# Fitting a minibinder to a mixed surface on tRNA adenosine deaminase

How do you cover a protein surface that is partly oily and partly polar? At this site, isoleucine, leucine, methionine and tryptophan side chains lie among an asparagine, an arginine and the backbone of a strand. Burying nonpolar groups is generally favorable, but any polar group buried along with them gives up its water and needs something in return.

Our target is tRNA(adenine(34)) deaminase from Pseudomonadota, which converts adenosine to inosine at the tRNA wobble position. Every structure here is predicted, and every effect on binding is computed from those structures rather than measured.

Here is the target sequence: MASVLCPRRALGVQDHPQAIWYESALAMRRLAESWGDQPYGAVLVQGSAIIGNGPSRVVKNGNPDAHAEREAIRDAVATVGAEAVRGSVLYSTSRPCYTCERAAAKAGVARMYFGPALQDAGVPGGG

And here is our starting minibinder, 94 residues long: RSLPELVARLPADQIDRLIEDPEVDPVAKIQLVRQRLRRNRKGDEPEEYAARYRAAVASGDTDGAYLYLNLLSFPGVGSERAREILREIAAEPQ

Predicted starting complex, target first:
């Protein structure tokens, strides 16, 4: 039987949540607060890169659907394209709401984490 | 009226000053740096942004840390070197 070399895992990239991305979501919350918006922030991350920035824009844009999570996804699609968003990870300052989970699922987001404890909200749409 | 449209009109020296101004929020600084990159790419941006990220972390400047982390992430800066730096940063313990 031929010996099979195990693929080497990429150094510096892990499947568990990383605090640096939550701190980035906090930066987005601070920005939303500076505008007088709802105090929520999110970022979308792919392969150790921030691809989407999501301060809440509900008040700023006059749009009740402009939650931080949806804004991060919208920004990511505009920046890297819908295909490159698939498999990304969402970090939010708060637990994503039902409609934000559905938007994340439609975008192909693979996982969601929230809060300072990096709580795992799981695969979008799965609960 | 949009921030990218406003930034596109700024002279290069004003863009440089605003990037360094602690009163300018990090999303606005992202647009300023994107405009500078559109006008002039130096080629050492990954190393420069990594150094600025680490200086911001060392000084407790969380907005600056976010800014340079985000700039390392952008496709306009994106390179194998920038991705390597991001992987190293992401692997670091808090």
């Amino acid at each position: 039987m031929a010996s099979v070399l195990c693929p080497r895992r990429a150094l510096g990239v892990q499947d568990h949540p990383q605090a640096i991305w939550y701190e980035s979501a906090l930066a987005m919350r601070r920005l939303a607060e500076s505008w007088g918006d709802q105090p929520y922030g999110a970022v979308l991350v792919q392969g150790s890169a921030i691809i989407g920035n999501g301060p809440s824009r509900v008040v700023k844009n006059g749009n009740p659907d402009a939650h931080a999570e949806r804004e991060a996804i919208r920004d990511a699609v505009a920046t890297v394209g819908a295909e490159a968003v698939r498999g990304s990870v969402l970090y939010s300052t708060s637990r994503p709401c039902y409609t934000c989970e559905r938007a994340a699922a439609k975008a192909g987001v693979a996982r969601m984490y929230f809060g300072p404890a990096l709580q795992d909200a799981g695969v979008p749409g799965g609960g | 009226r949009s921030l990218p449209e406003l930034v596109a009109r700024l002279p290069a020296d004003q863009i440089d000053r605003l990037i360094e101004d602690p009163e300018v929020d990090p999303v606005a600084k992202i647009q300023l740096v994107r405009q500078r990159l559109r006008r002039n790419r130096k080629g050492d941006e990954p190393e420069e942004y990594a150094a600025r990220y680490r200086a911001a972390v060392a000084s407790g400047d969380t907005d600056g840390a976010y800014l340079y982390l985000n700039l390392l992430s952008f496709p306009g800066v994106g390179s194998e070197r920038a991705r390597e730096i991001l992987r190293e940063i992401a692997a670091e313990p808090q």

In the starting model, the binder's helix 5 lays Tyr66, Leu69, Asn70 and Ser73 across a helix and a strand of the target, while its Thr62 and Asp63 meet target Arg30. On one flank, binder Asp25 and Val27 reach target Leu31. On the other, the binder's helix 6 and tail lie against target Ala19, Ile20, Ser48 and Ala49. Each trial makes one or two replacements in the binder, always starting from the best design so far.

## Helix 5 and its surroundings

We begin with Thr62Asp in helix 5, together with Arg87Trp in helix 6. What happens to predicted binding is that it goes down. Thr62 donates or accepts a hydrogen bond at target Arg30, whereas the aspartate, despite its complementary charge, finds no lasting partner. Arg87 grazes target Leu11 and Ser48, and the tryptophan loses even that. We cannot divide the blame, and we keep the starting design.

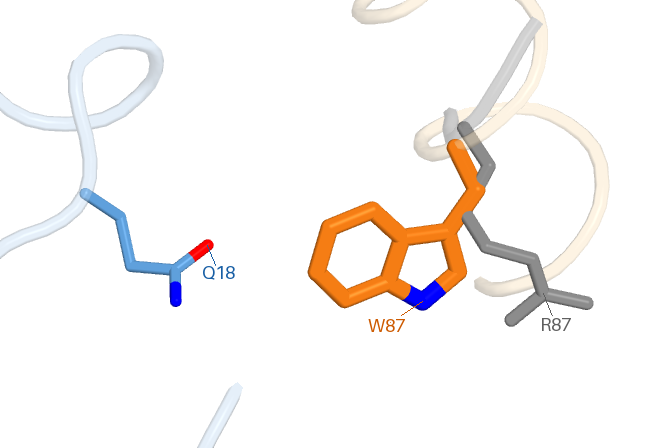
Arg87Trp near target Gln18, with the old binder laid onto the new pose and, as in all close-ups, the old side chain gray, the new one orange and target residues blue. Each close-up shows one of several predicted models, with close polar atoms joined by dashes; a bond that most other predictions lack is treated as absent in the text.

Next is Tyr66Phe, in helix 5. Computed against the starting design, the outcome is strongly positive for binding. The tyrosine rests on target Ser24, Ala27 and Met28 and hydrogen-bonds to Asn53. Phenylalanine gives up that bond, yet still lies against target Ala27, Met28 and Asn53. My inference is that this largely nonpolar spot suits the ring, and that burying the hydroxyl costs more than its bond repays. We carry Phe66 forward.

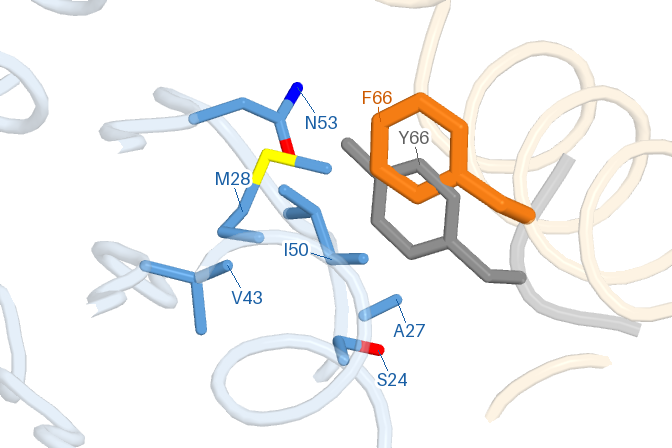
Tyr66Phe among target Ser24, Ala27, Met28, Val43, Ile50 and Asn53.

One turn along the helix, Asn70Leu appears severely detrimental to predicted binding. The asparagine sits against target Ile50 and hydrogen-bonds to target Asn53. Leucine is similar in size but cannot make that bond, which may be the trouble. The variant cannot be placed reliably on the target, so we have no new contacts to inspect. Asn70 stays.

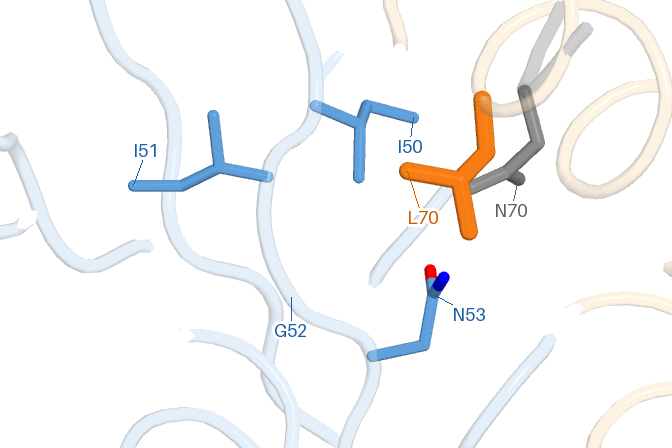
Asn70Leu, with the variant laid onto the earlier design's pose, beside target Ile50, Ile51, Gly52 and Asn53.

Introduced into this binder, Thr62Pro is a neutral change for modelled binding. In the best design so far, Thr62 only brushes target Arg30, and proline leans on it more fully. Binder Asp63 gains a salt bridge to that arginine, while binder Asp25 trades target Trp35 for Leu31 and other peripheral contacts drop away. The gains and losses may simply cancel, and we keep the threonine.

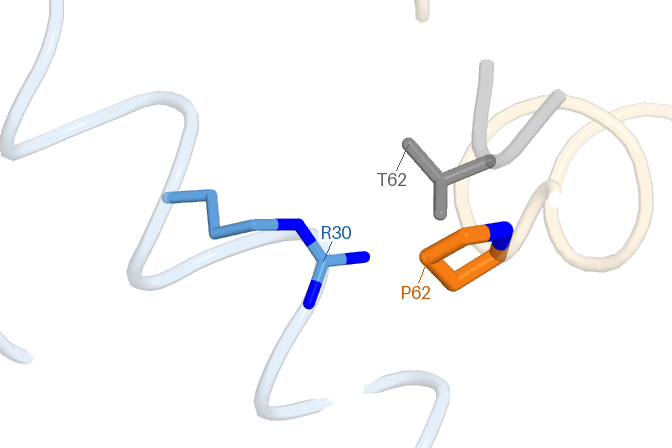
Thr62Pro next to target Arg30.

## The flanking helices and the edge at target Arg30

Now take Arg83Asn with Ala90Thr, both in helix 6. With this pair, predicted binding goes down. Position 83 loses its faint contact with target Gln46, Ser48 and Ala49. Ala90 skims target Gln18, Ile20 and Trp21, while Thr90 makes a backbone hydrogen bond to Gln18 and presses on Trp21. Meanwhile binder Ile89 comes off target Ile20, so the branched threonine may be displacing its neighbor. Neither replacement is tested alone, and neither is kept.

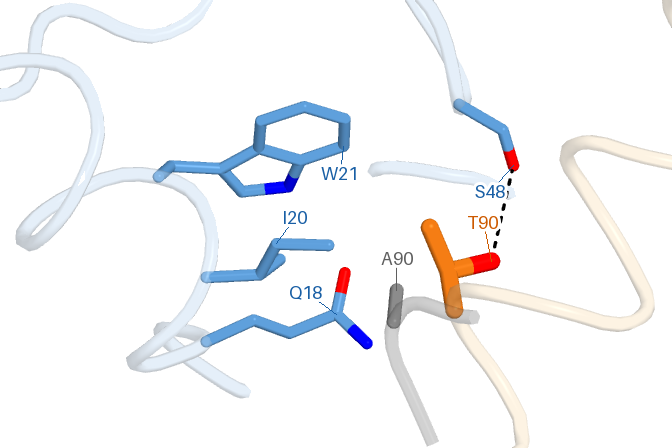
Ala90Thr with target Gln18, Ile20, Trp21 and Ser48.

When we compute Arg34Glu, in helix 3, against the best design so far, the outcome is strongly negative for binding. The arginine makes only glancing contact with target Thr79, and the variant has no trustworthy placement on the target. Reversing a charge could disturb the binder's own fold or its longer-range electrostatics, but the contacts do not explain so large a loss. Arg34 remains.

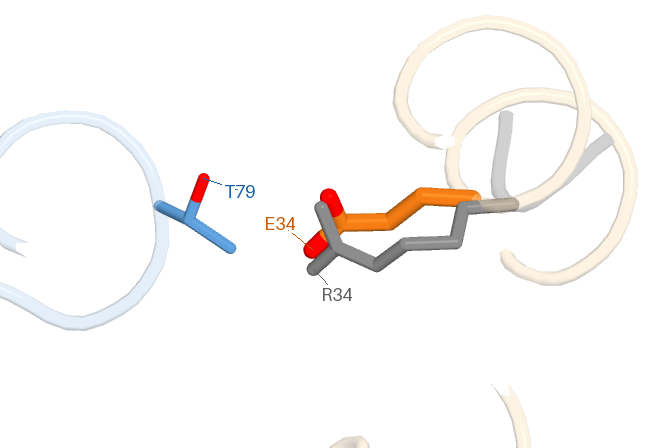
Arg34Glu near target Thr79, with the variant laid onto the earlier design's pose.

Pro26Leu in helix 3, combined with Thr62Arg, appears beneficial to predicted binding. You might not guess that from the local contacts. Pro26 rests on target Leu31, whereas leucine only skims Leu31 and Met28. Arg62 lies more closely against target Arg30 than threonine does, bringing like charges together.

Elsewhere, though, binder Asp63 gains its salt bridge to target Arg30, binder Asp25 reaches target Leu31, and binder Phe66 reaches target Ile50. Binder Leu69 and Ile89 lose target Trp21 and Ile20, respectively. Perhaps the whole binder settles more favorably. We carry both replacements forward without knowing which deserves the credit.

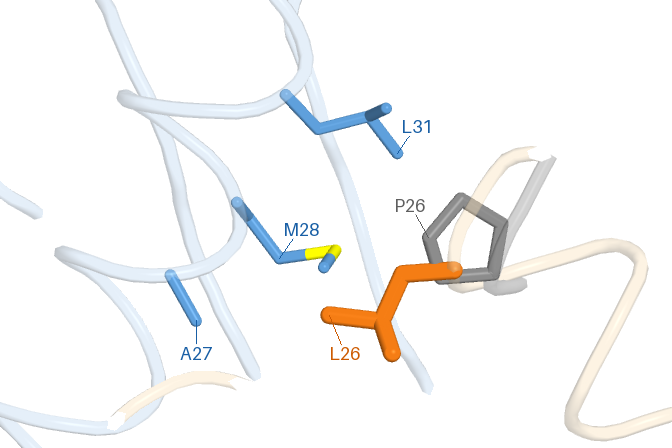
Pro26Leu beside target Ala27, Met28 and Leu31.

Introduced into helix 3, Val33Met is an improvement for computed binding. Neither side chain makes lasting contact with the target, so the interface offers no explanation. Methionine generally suits a helix better than valine does, and an effect within the binder is plausible. Met33 joins the best design so far.

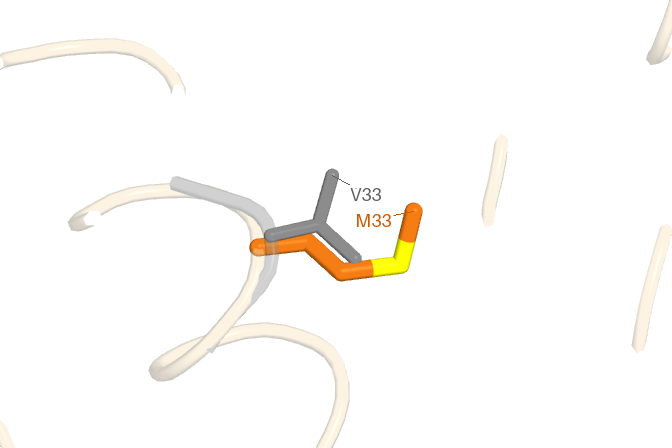
Val33Met, with no target residue close enough to be drawn.

What happens to predicted binding with Gln31Phe and Arg62Thr? It stays put. In helix 3, glutamine and phenylalanine alike only graze target Asp75. At position 62, threonine exchanges the close approach of like charges for a hydrogen bond to target Arg30. Unless the two replacements offset each other, arginine is not essential here. With no gain, we retain Gln31 and Arg62.

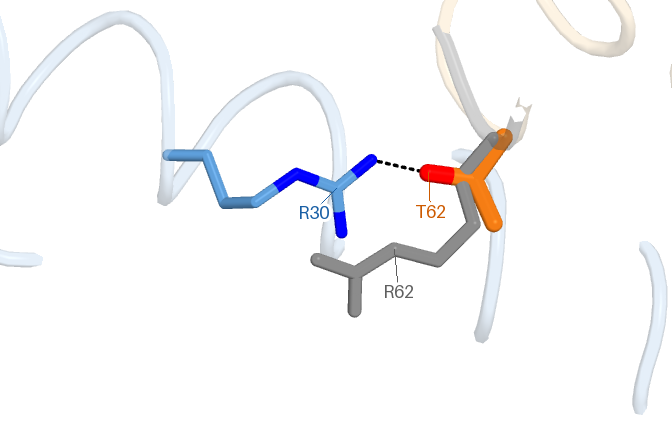
Arg62Thr next to target Arg30.

## On and around the target's strands

Consider Ser73Met in helix 5 with Ala90Tyr in helix 6. Against the best design so far, the computed outcome is strongly negative for binding. Methionine still touches target Ala49 and Ile50, but lacks serine's hydrogen bond to the Ile50 backbone. Tyrosine replaces alanine's backbone bond to target Gln18 with contacts to Ile20, Trp21 and Ser48, including a bond to the Ser48 backbone. Across the interface, binder Asp25 loses target Leu31 and its bond to Trp35. The added bulk may tilt the binder, and we take neither replacement.

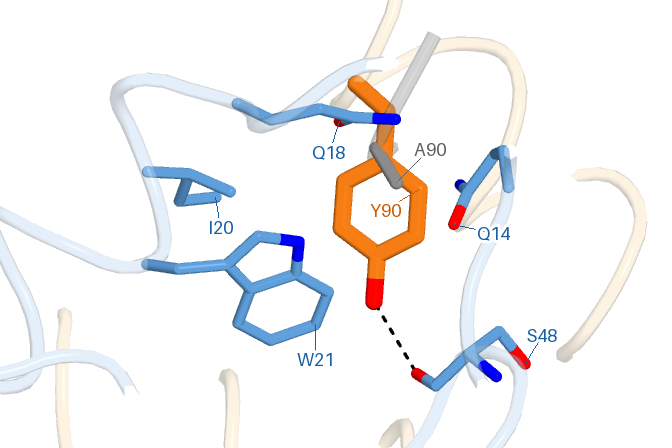
Ala90Tyr among target Gln14, Gln18, Ile20, Trp21 and Ser48.

Pro75Ile, in the loop after helix 5, appears inconsequential for modelled binding. Proline just reaches target Val80, and isoleucine has no consistent partner. A nonpolar side chain presumably earns little when it has nothing to cover. We leave Pro75 in place.

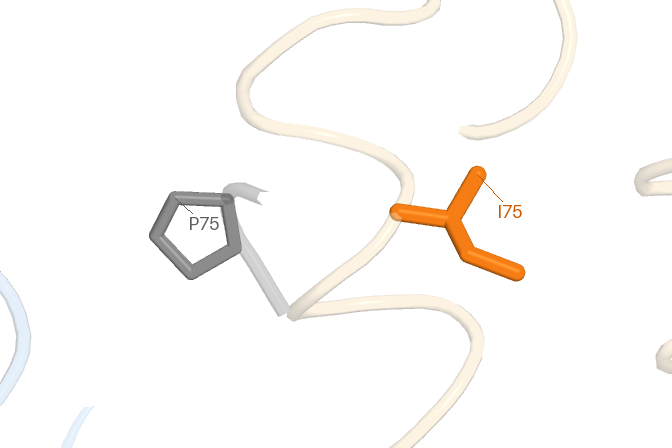
Pro75Ile, with the old binder laid onto the new pose and no target residue near enough to draw.

Introduced into this binder, Phe66Leu is a setback for predicted binding. By now the ring spans target Ser24, Ala27 and Met28 on the helix and Ile50 and Asn53 on the strand. Leucine reaches only Ser24, and binder Asp25, Asp63 and Ala90 lose their polar links to the target. Taken with the tyrosine result, this suggests that the site favors a broad, flat side chain without a polar tip. Phe66 stays.

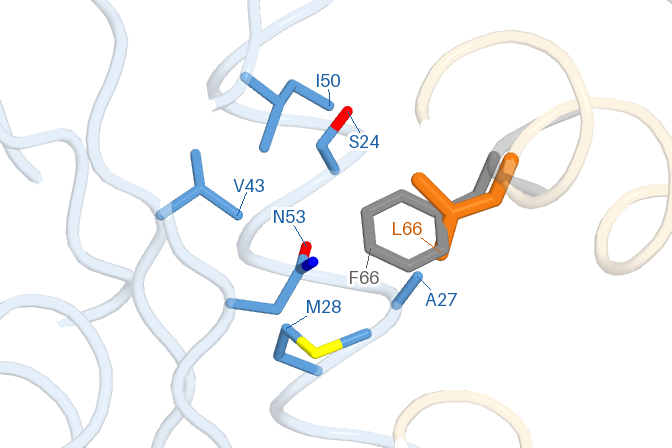
Phe66Leu among target Ser24, Ala27, Met28, Val43, Ile50 and Asn53.

With Arg87Leu, in helix 6, expected binding stays where it is. Both side chains merely brush target Ser48, so the positive charge seems to contribute little at this fringe. The best design so far is unchanged.

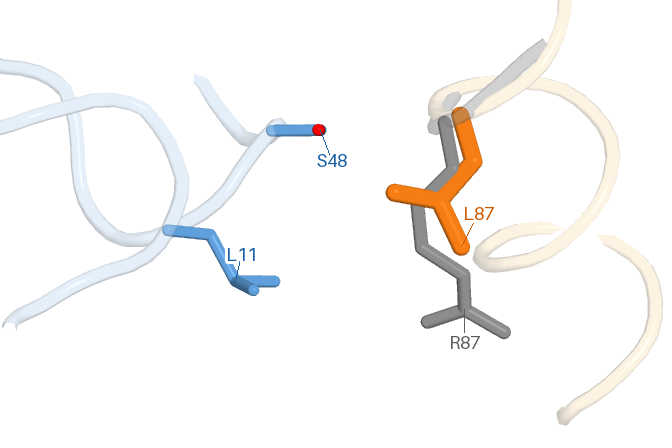
Arg87Leu near target Leu11 and Ser48.

Now we compute Leu69Met in helix 5 with Leu86Pro in helix 6, and the outcome is negative for binding. Leu69 bridges target Ile20 and Ile50, while methionine turns to Trp21. Leu86 covers target Ser48 and Ala49, while proline keeps only Ser48 and may also distort its helix. Binder Phe66 and Ser73 both lose their packing against target Ile50. Uncovering that isoleucine is a plausible cost, though either replacement could be responsible. We keep both leucines.

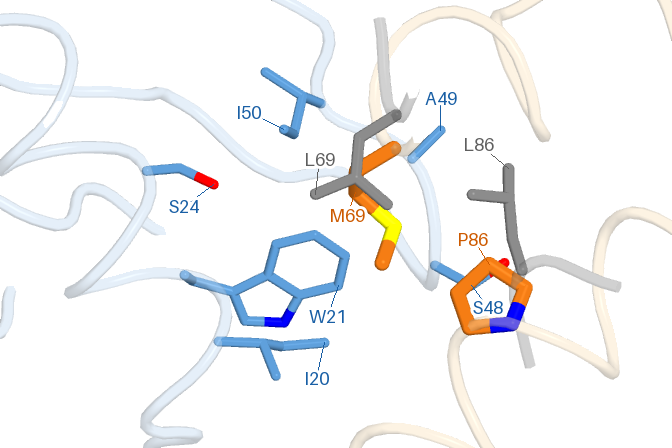
Leu69Met and Leu86Pro with target Ile20, Trp21, Ser24, Ser48, Ala49 and Ile50.

Ser73Gly appears to make no real difference to predicted binding. Glycine gives up the hydrogen bond to the backbone of target Ile50 and most of the contact with Ala49 and Ile50. Binder Asp25 also loosens, while binder Gln31 gains hydrogen bonds to target Asp75 and Thr79, which may compensate. So a tidy hydrogen bond can be dispensable. Removing it brings no advantage, however, and Ser73 remains.

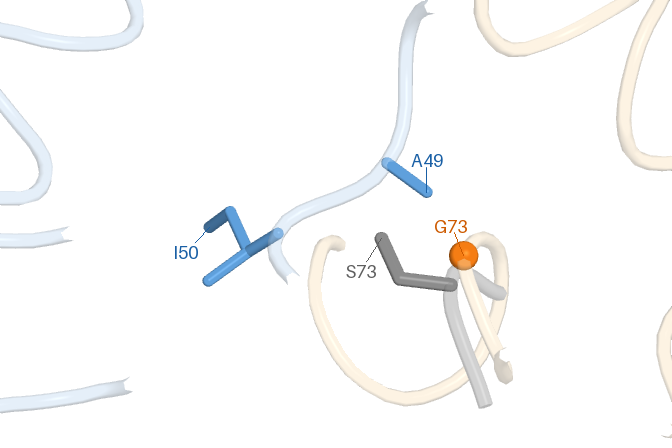
Ser73Gly beside target Ala49 and Ile50.

Introduced on its own, Ala90Asn is a setback for modelled binding. Asparagine touches target Gln18 and Trp21 and hydrogen-bonds to the latter. But alanine's backbone bond to Gln18 disappears, as does the bond from binder Asp25 to target Trp35. This trial isolates position 90, and it agrees with the paired trials of threonine and tyrosine: a larger residue seems to win local contacts at the expense of the overall fit. We keep alanine.

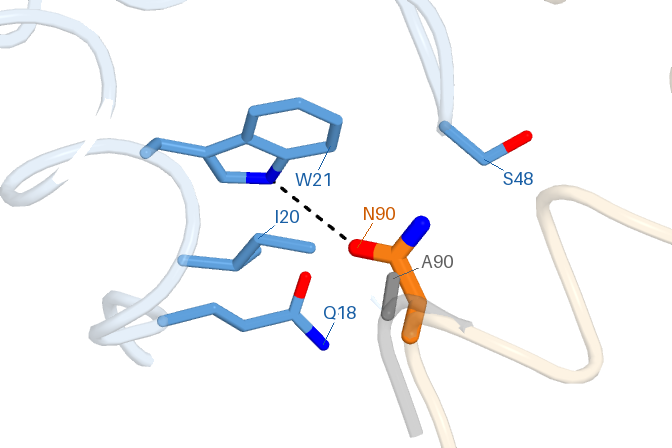
Ala90Asn with target Gln18, Ile20, Trp21 and Ser48.

## The binder's loops and polar contacts

Next come Ala12Asn in helix 2 and Asp25Pro in the loop before helix 3. What happens to predicted binding is that it falls sharply. Position 12 has no regular target contact in either form. Asp25 lies against target Leu31 and Trp35 and hydrogen-bonds to Trp35, and proline loses all of this. Binder Leu26 and Ile30 pick up target Leu31, but binder Val27 leaves target Met28 and binder Phe66 leaves target Ile50. The flank seems to rearrange, and the pair is dropped.

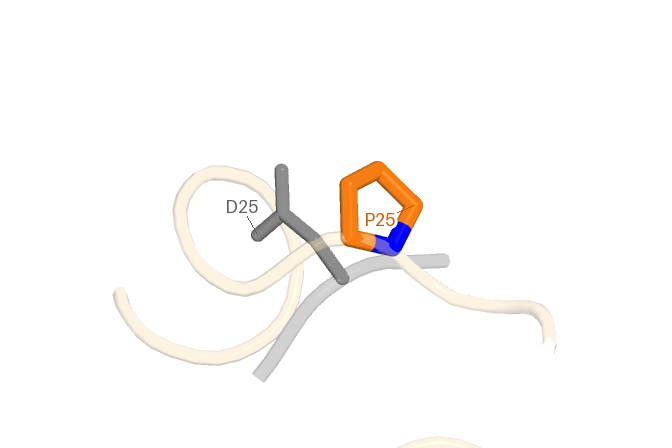
Asp25Pro, with the old binder laid onto the new pose and no target residue close enough to be drawn.

Computed alone against the best design so far, Asp25Pro is negative for binding. Proline retains only a light touch on target Leu31 and Trp35, and its side chain cannot accept a hydrogen bond from the tryptophan. That loss, or a stiffer loop, could explain the result. The drop is smaller than with the pair, so Ala12Asn may add an indirect cost. Asp25 stays.

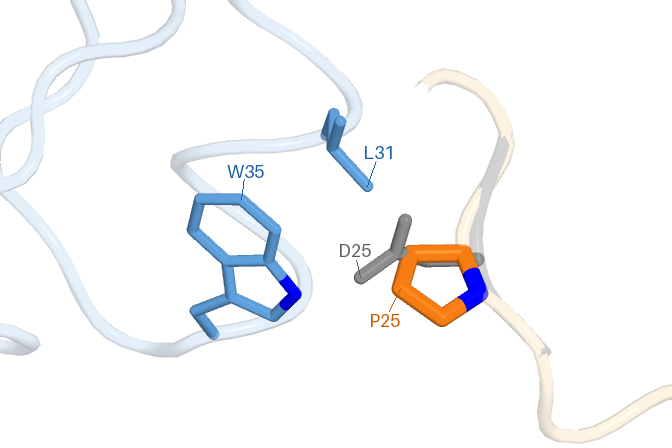
Asp25Pro beside target Leu31 and Trp35.

Asn70Leu, together with Gln94Val at the binder's C terminus, appears severely detrimental to predicted binding. This time we can see the leucine, lying against target Ile50 and Asn53 without asparagine's hydrogen bond. Valine keeps glutamine's contacts with target Ala19 and Ile20 and adds Glu23. Despite some gains nearby, binder Val27, Phe66 and Leu69 lose target Met28, Asn53 and Ile50, respectively. Since Asn70Leu alone also fares very badly, it is the likelier cause, perhaps because it covers a polar amide without offering it a partner. Neither replacement is kept.

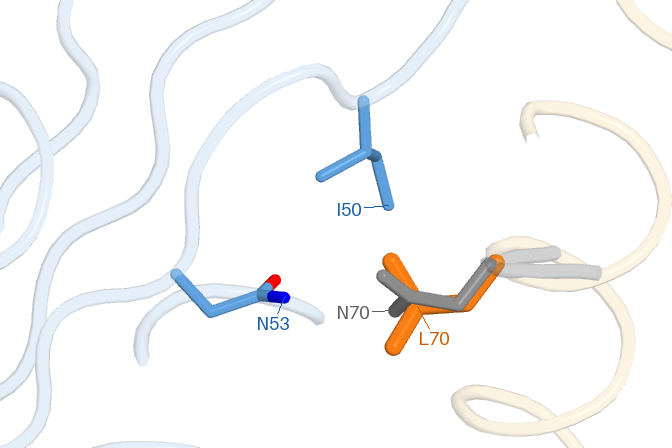
Asn70Leu against target Ile50 and Asn53.

## The whole interface

The best design overall carries Pro26Leu, Val33Met, Thr62Arg and Tyr66Phe. Its predicted binding is far better than that of the starting design, and its interface is modelled with confidence.

Here is its sequence: RSLPELVARLPADQIDRLIEDPEVDLVAKIQLMRQRLRRNRKGDEPEEYAARYRAAVASGDRDGAFLYLNLLSFPGVGSERAREILREIAAEPQ

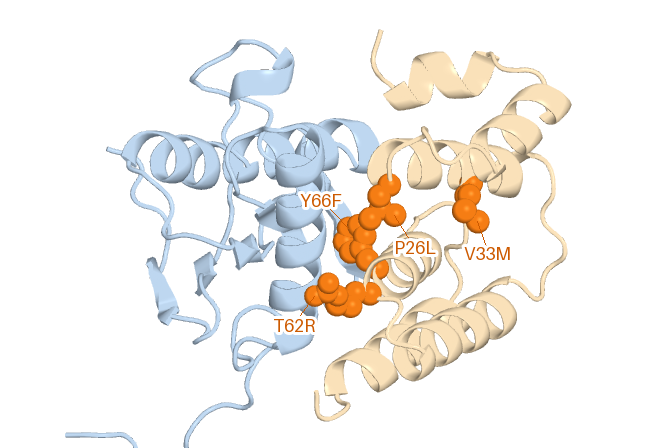
The whole final complex, with the target pale blue, the binder pale orange and the side chains that differ from the start as orange spheres.

So what does this target want from a binder? At the center, the predictions favor phenylalanine at position 66, spanning the target's helix and strand, and asparagine at 70 as a polar partner for target Asn53. On the flanks, they favor a hydrogen-bond acceptor, aspartate, at 25 facing target Trp35, and a small alanine at 90. The favored model also has nonpolar side chains at 27, 69 and 86, covering target Met28, Leu31, Ile20, Ile50 and Ala49, and an acid at 63 paired with target Arg30, although no trial isolates these.

Away from the close contacts, the predictions favor methionine at binder position 33 and support leucine at 26 only as part of a pair. They leave some freedom at 31, 62, 75 and 87, and accept serine or glycine at 73. They argue against a hydroxyl or a smaller aliphatic side chain at 66, leucine at 70, proline at 25, charge reversal at 34 and extra bulk at 90, even when that bulk makes new contacts.